Biochemist: The target is uracil-DNA glycosylase: MSNVCRWYDQTSGMKRAWDKGLLAKAWIDNYCLNGGKNCVRKRRFETEGYVSPDYVLPDGTVDEKLKEARDKGIF

The starting minibinder is: SLDRFRALGLSEAQIRRAVTEAHEEGHRAANRAVRELKREARRRGLSEDEKLDRIAARLREIEREVQDEVAAILLETLRHN

Computed backbone of the complex, before any changes:
Amino acid sequence: MSNVCRWYDQTSGMKRAWDKGLLAKAWIDNYCLNGGKNCVRKRRFETEGYVSPDYVLPDGTVDEKLKEARDKGIF
Amino acid sequence: SLDRFRALGLSEAQIRRAVTEAHEEGHRAANRAVRELKREARRRGLSEDEKLDRIAARLREIEREVQDEVAAILLETLRHN
């Protein structure tokens, strides 16, 4: 069974973006369903207590299309 | 959905302003809440699971508050539109 990152399943903008068809499956498969391994969003939360914006991908980069969708209220 | 506000005549700029304003506020609130809950968890000796459950619950509340705040800002904008 997949190893779901707790933050993906509970509170993550990654799940909301996925549910809206806005996020490539590879991000979910390689990070959120892999225990958050190497996920910058998880790392910053655990080490800094920092909650990443919903348009920041698991590798720490800003996705401009996702940001635009968020700014339009799509997700 | 924000489509009802678009149908009532609000511009994309007005919608963007409300969404970004509410999310910026929510982001600050989320970061404050996580720091406060981590501090409380240390003081009370909460298990890692109890700490994470409380943080998740609070973050879900904040997400709802952000959505409510978006609507509140847009309704206020309509009254002056």

Structural biologist: All structures and outcomes here are computed predictions, untested by experiment.

Biochemist: Binder Arg16 forms salt bridges with target Glu68 and Asp71, and binder Leu59 touches target Thr11. Is binding gained or reduced with Arg16→Phe/Leu59→Ile?

Structural biologist: Greatly reduced, in the prediction, with no reliable placement of the binder. Losing the salt bridges is a plausible cause, but neither mutation is tested alone.

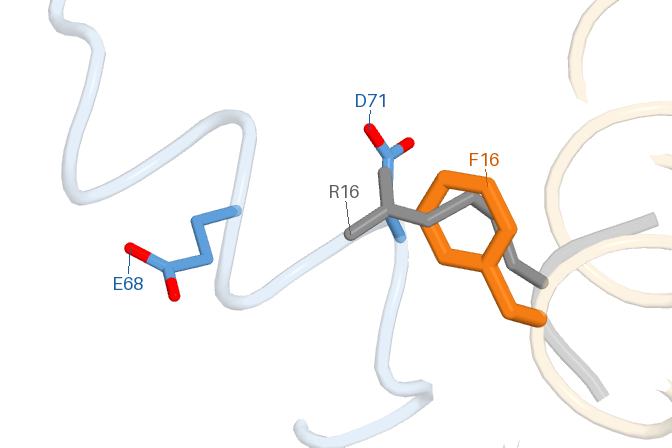
Arg16→Phe near target Glu68 and Asp71, with the old side chain gray, the new one orange and target residues blue. Each close-up shows one of several predicted models, with close polar atoms joined by dashes; the text counts only contacts that most of the models share.

Biochemist: Binder Glu63, in helix 3, pairs with target Arg16 but lies near target Asp54. Up, down, or flat after Glu63→Arg?

Structural biologist: Predicted binding is up, making this the current lead. Arg63 rests against target Arg16 despite their like charges, so the benefit may come from removing repulsion with Asp54.

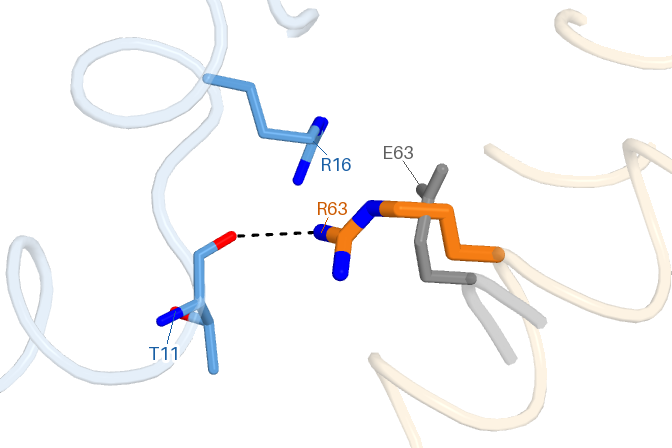
Glu63→Arg near target Thr11 and Arg16.

Biochemist: In helix 2, binder Arg16 bridges those target acids, and Val19 touches target Arg70 and Asp71. Is Arg16→Tyr/Val19→Tyr a stronger binder?

Structural biologist: No, it's predicted to be far weaker, without a trustworthy pose. Lost charge pairing, crowding by the rings, or both could be responsible.

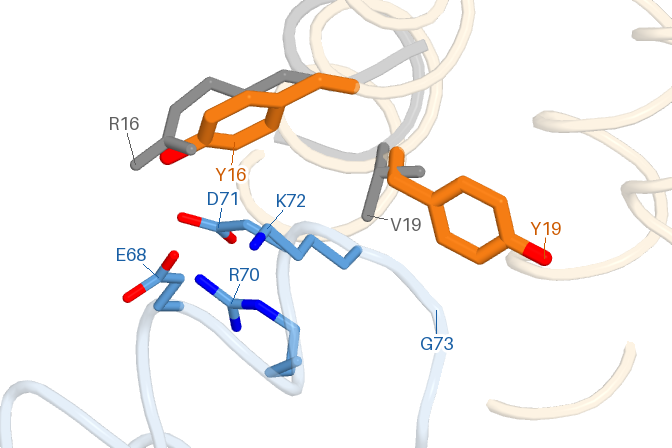
Arg16→Tyr/Val19→Tyr near target Glu68, Arg70 and Asp71.

Biochemist: Binder Arg35 grazes target Glu48 and Gly49. Does Arg35→Glu hurt binding?

Structural biologist: Yes, it's predicted to hurt. Glu35 brushes Glu48, and nearby binder contacts with target Val51 and Phe45 are lost. The acids probably repel each other.

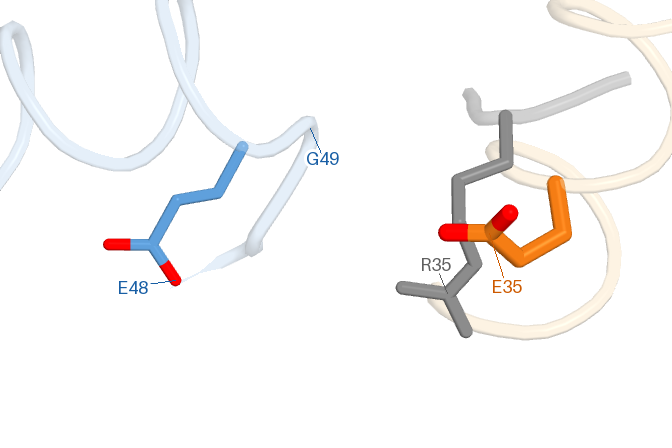
Arg35→Glu near target Glu48 and Gly49.

Biochemist: Binder His27 touches target Pro53 and hydrogen-bonds to the Val51 backbone, while binder Arg60 skims target Gln10. Is binding gained or reduced with His27→Tyr/Arg60→Asn?

Structural biologist: Neither; predicted binding is about unchanged. Tyr27 adds a hydrogen bond to target Tyr50, and Asn60 bonds to target Gln10 and Thr11. Packing lost along helix 2 may offset these gains.

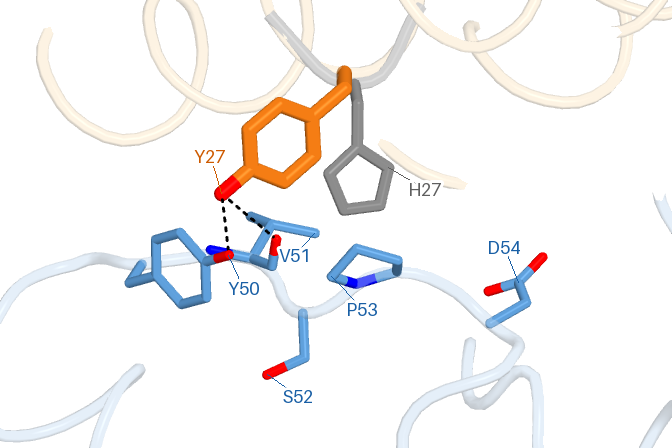
His27→Tyr near target Tyr50, Val51 and Pro53.

Biochemist: Binder Leu2, in helix 1, just reaches target Lys72 and Gly73. Up, down, or flat after Leu2→His?

Structural biologist: Down, by prediction. His2 settles against Gly73, while distant contacts with target Val51 and Gly49 disappear. The local contacts don't explain the decline.

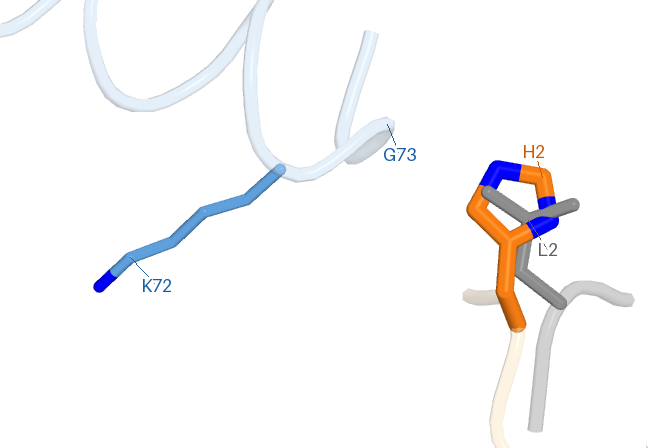
Leu2→His near target Lys72 and Gly73.

Biochemist: Binder Ser1 has no lasting target contact, and His27 meets target Val51 and Pro53. Is Ser1→Phe/His27→Trp a stronger binder?

Structural biologist: No, it's modelled as weaker. Phe1 finds no partner, and Trp27 adds packing against target Tyr50, but binder Arg6 and Leu59 lose contacts. The added bulk may shift the fit, though either mutation could be responsible.

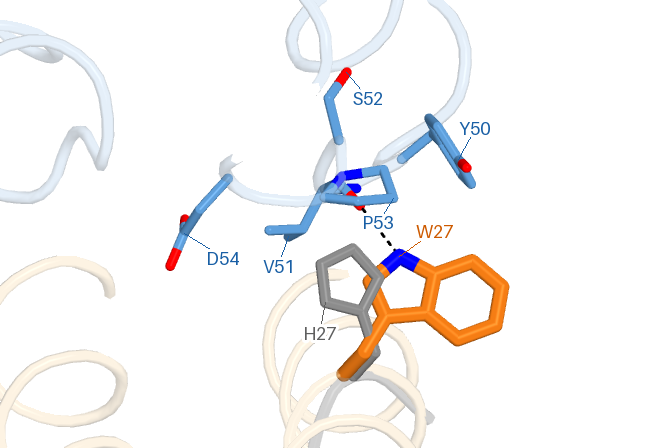
His27→Trp near target Tyr50, Val51 and Pro53.

Biochemist: Binder Lys38 hydrogen-bonds to the target backbone at Phe45 and Glu46. Does Lys38→Thr hurt binding?

Structural biologist: No, predicted binding is essentially unchanged. The shorter threonine makes no steady target contact, suggesting those bonds contribute little.

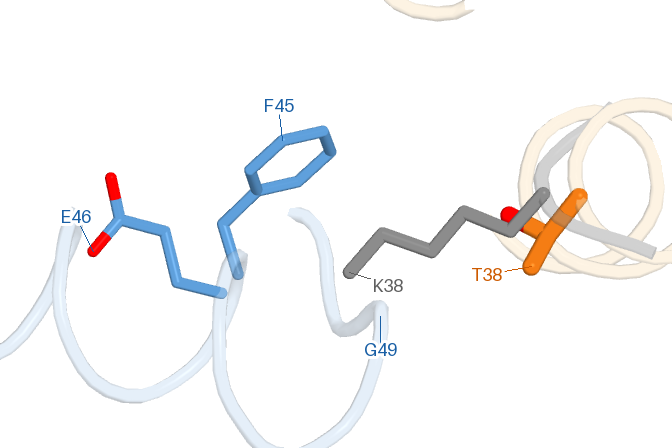
Lys38→Thr near target Phe45, Glu46 and Gly49.

Biochemist: Binder His27 meets target Val51 and Pro53, while binder Leu52 lies against target Arg6 and Phe45. Is binding gained or reduced with His27→Asp/Leu52→His?

Structural biologist: Gained, in the prediction, and both join Arg63 in the current lead. Asp27 forms a salt bridge with target Arg70. His52 hydrogen-bonds to the target's Arg6 backbone and touches its Trp7. Either new polar pairing could explain the gain.

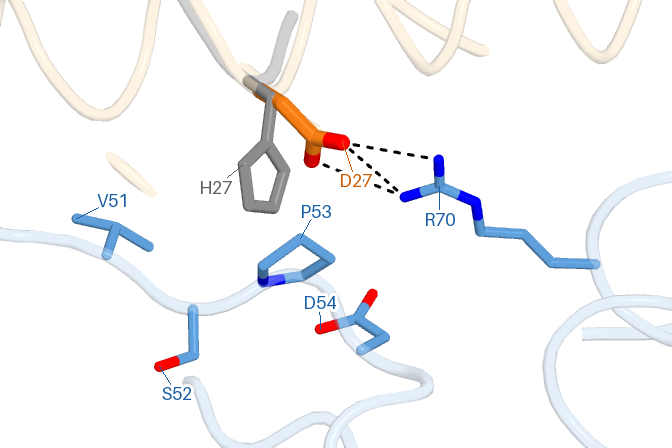
His27→Asp near target Val51, Pro53 and Arg70.

Biochemist: Binder Arg35 now lightly brushes target Glu48, Gly49 and Tyr50. Up, down, or flat after Arg35→Trp?

Structural biologist: Flat, as modelled. Trp35 has no stable target contact. Apparently this position can do without positive charge, although an acid is unfavorable.

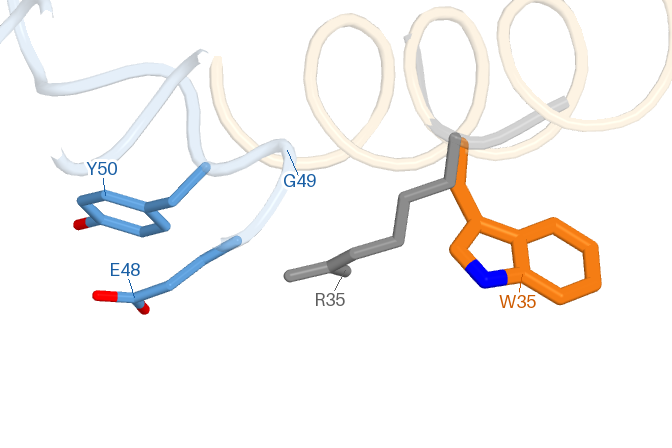
Arg35→Trp near target Glu48, Gly49 and Tyr50.

Biochemist: Binder Arg60 now hydrogen-bonds to target Gln10. Is the Arg60→Trp mutant a stronger binder?

Structural biologist: No, it's expected to bind about as well. Trp60 doesn't engage the target, so that hydrogen bond seems dispensable here.

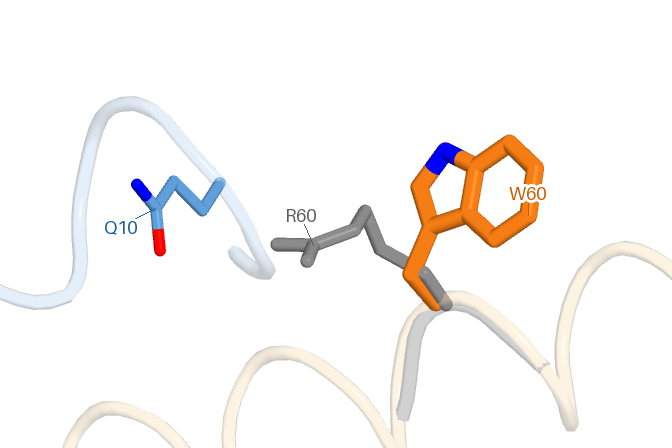
Arg60→Trp near target Gln10.

Biochemist: Binder Ala56, in helix 3, scarcely reaches target Gln10 and Thr11. Does Ala56→Met hurt binding?

Structural biologist: No, it's predicted to help, and the current lead takes it on. Met56 lies against target Trp7 and Asp9, while binder Arg60 gains a salt bridge to Asp9. The long, flexible side chain probably fills space that alanine leaves empty.

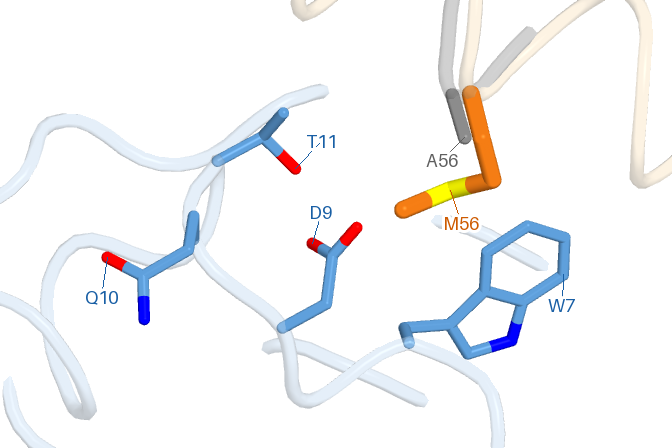
Ala56→Met near target Trp7, Asp9, Gln10 and Thr11.

Biochemist: Binder His52 hydrogen-bonds to target Arg6 and touches target Trp7. Is binding gained or reduced with His52→Tyr?

Structural biologist: Neither, by prediction, so histidine stays. Tyr52 contacts both residues and bonds to the Arg6 backbone. Either polar ring seems to suit this site.

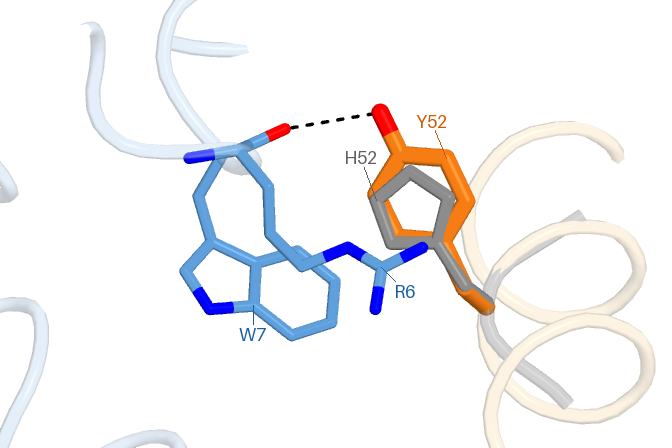
His52→Tyr near target Arg6 and Trp7.

Biochemist: In helix 2, binder Thr20 grazes target Asp71, and binder Glu25 has no steady target partner. Up, down, or flat after Thr20→Val/Glu25→Asp?

Structural biologist: Computed binding is up, and both enter the current lead. Val20 sits against Asp71, while Asp25 stays off the interface. Closer packing by valine is a plausible reason, but its effect isn't isolated.

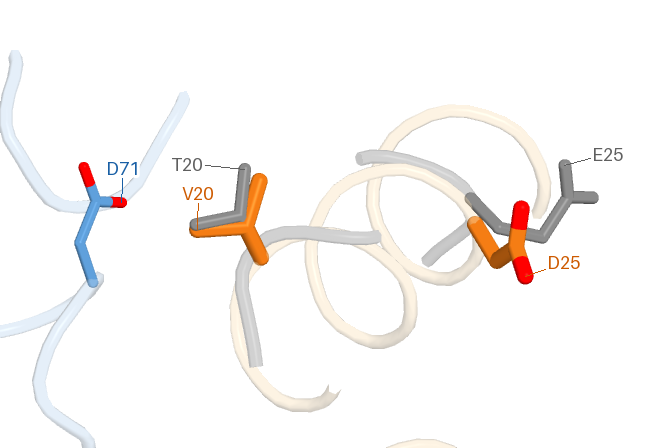
Thr20→Val/Glu25→Asp with target Asp71.

Biochemist: Binder Arg63 leans on target Thr11 and Arg16. Is Arg63→Ser a stronger binder?

Structural biologist: No, it's predicted to bind about as well. Ser63 keeps only the Thr11 contact, which suggests that the earlier gain here comes from removing glutamate.

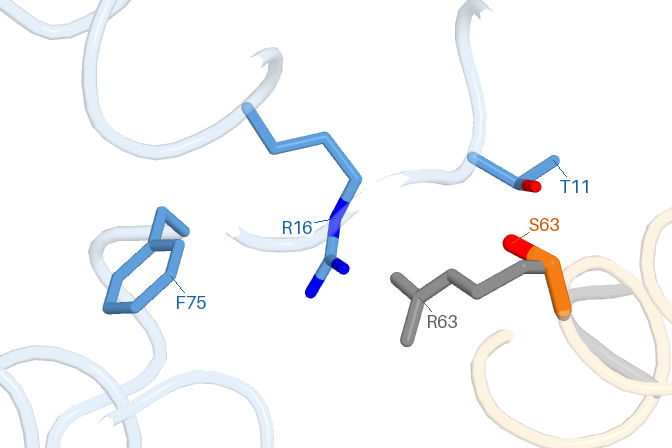
Arg63→Ser near target Thr11, Arg16 and Phe75.

Biochemist: Binder Val19 touches target Asp71 and Gly73, and binder Val20 also meets Asp71. Does Val19→Ile/Val20→Ala hurt binding?

Structural biologist: Yes, predicted binding suffers. Ile19 keeps the same partners, but Ala20 hardly reaches Asp71. That fits a need for packing at position 20, though isoleucine could share the blame.

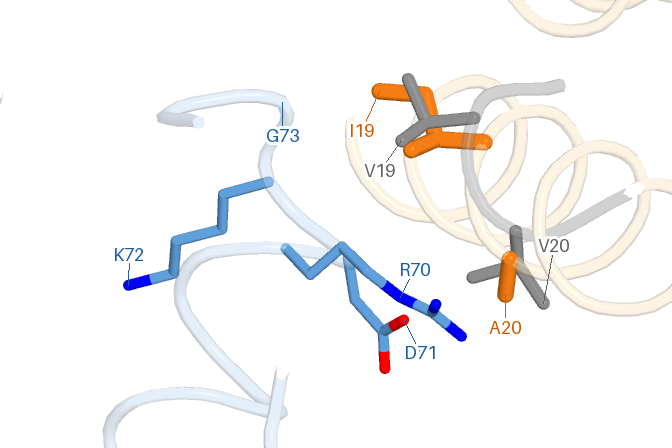
Val19→Ile/Val20→Ala near target Asp71 and Gly73.

Biochemist: Binder His52 bonds to target Arg6 and touches Trp7, while binder Arg60 pairs with target Asp9. Is binding gained or reduced with His52→Leu/Arg60→Asn?

Structural biologist: Sharply reduced, in the prediction. Leu52 touches target Arg6 and Phe45 without hydrogen bonding, and Asn60 only skims target Gln10 and Thr11. Losing both polar attachments to this target loop is the likely cause, with each one's share unknown.

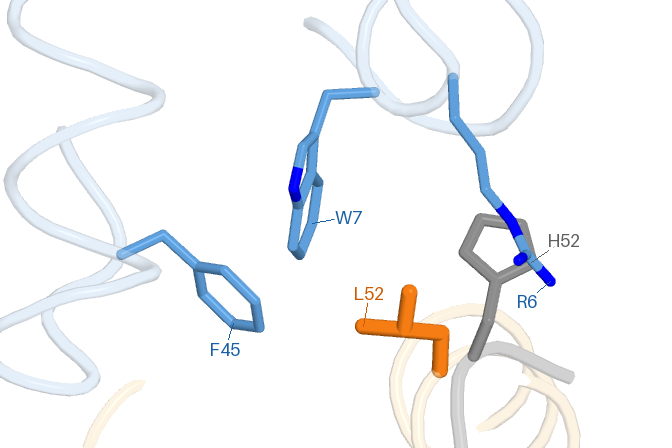
His52→Leu near target Arg6, Trp7 and Phe45.

Biochemist: Binder Arg63 still lies against target Thr11 and the like-charged Arg16. Up, down, or flat after Arg63→His?

Structural biologist: Flat, as computed. His63 keeps both contacts without the close positive charges, so that repulsion probably costs little.

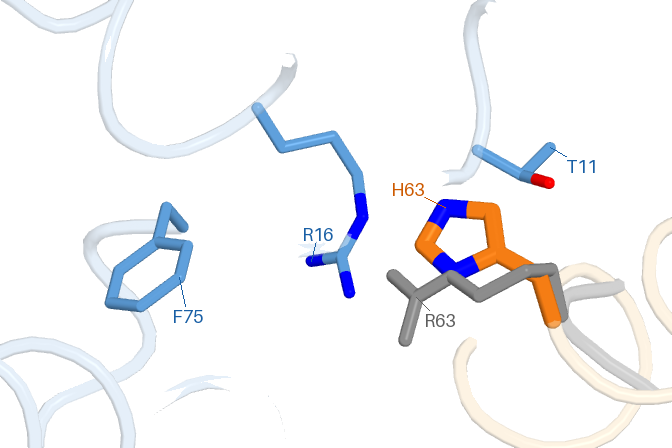
Arg63→His near target Thr11, Arg16 and Phe75.

Biochemist: Which design comes out best overall?

Structural biologist: The current lead, carrying Thr20→Val/Glu25→Asp/His27→Asp/Leu52→His/Ala56→Met/Glu63→Arg. It is predicted to bind far better than the start, with a confidently modelled interface.

Its sequence is: SLDRFRALGLSEAQIRRAVVEAHEDGDRAANRAVRELKREARRRGLSEDEKHDRIMARLREIRREVQDEVAAILLETLRHN

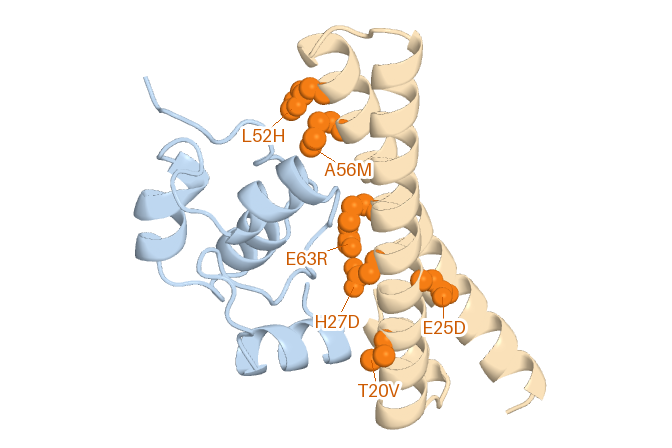
The final complex, with the target pale blue, the binder pale orange and side chains that differ from the start as orange spheres.

Biochemist: What does this target want from a binder?

Structural biologist: On binder helix 2, the predictions favor Arg16 facing target Glu68 and Asp71, compact valines at positions 19 and 20, and Asp27 facing target Arg70. Binder Ala30, Asn31 and Val34 cover the target loop around Val51, though no mutant tests them.

On helix 3, they favor a hydrogen-bonding ring at position 52 against target Arg6 and Trp7, and a long, nonpolar methionine at 56. With Met56 present, binder Arg60 reaches target Asp9 and looks worth keeping. Several of these preferences rest on paired mutations.

Binder positions 35, 38 and 63 tolerate some variety. The predictions disfavor glutamate at 35 or 63, near target acids, and histidine at 2. The largest predicted losses come from double mutants that replace binder Arg16 with an aromatic residue or remove His52 and Arg60 together.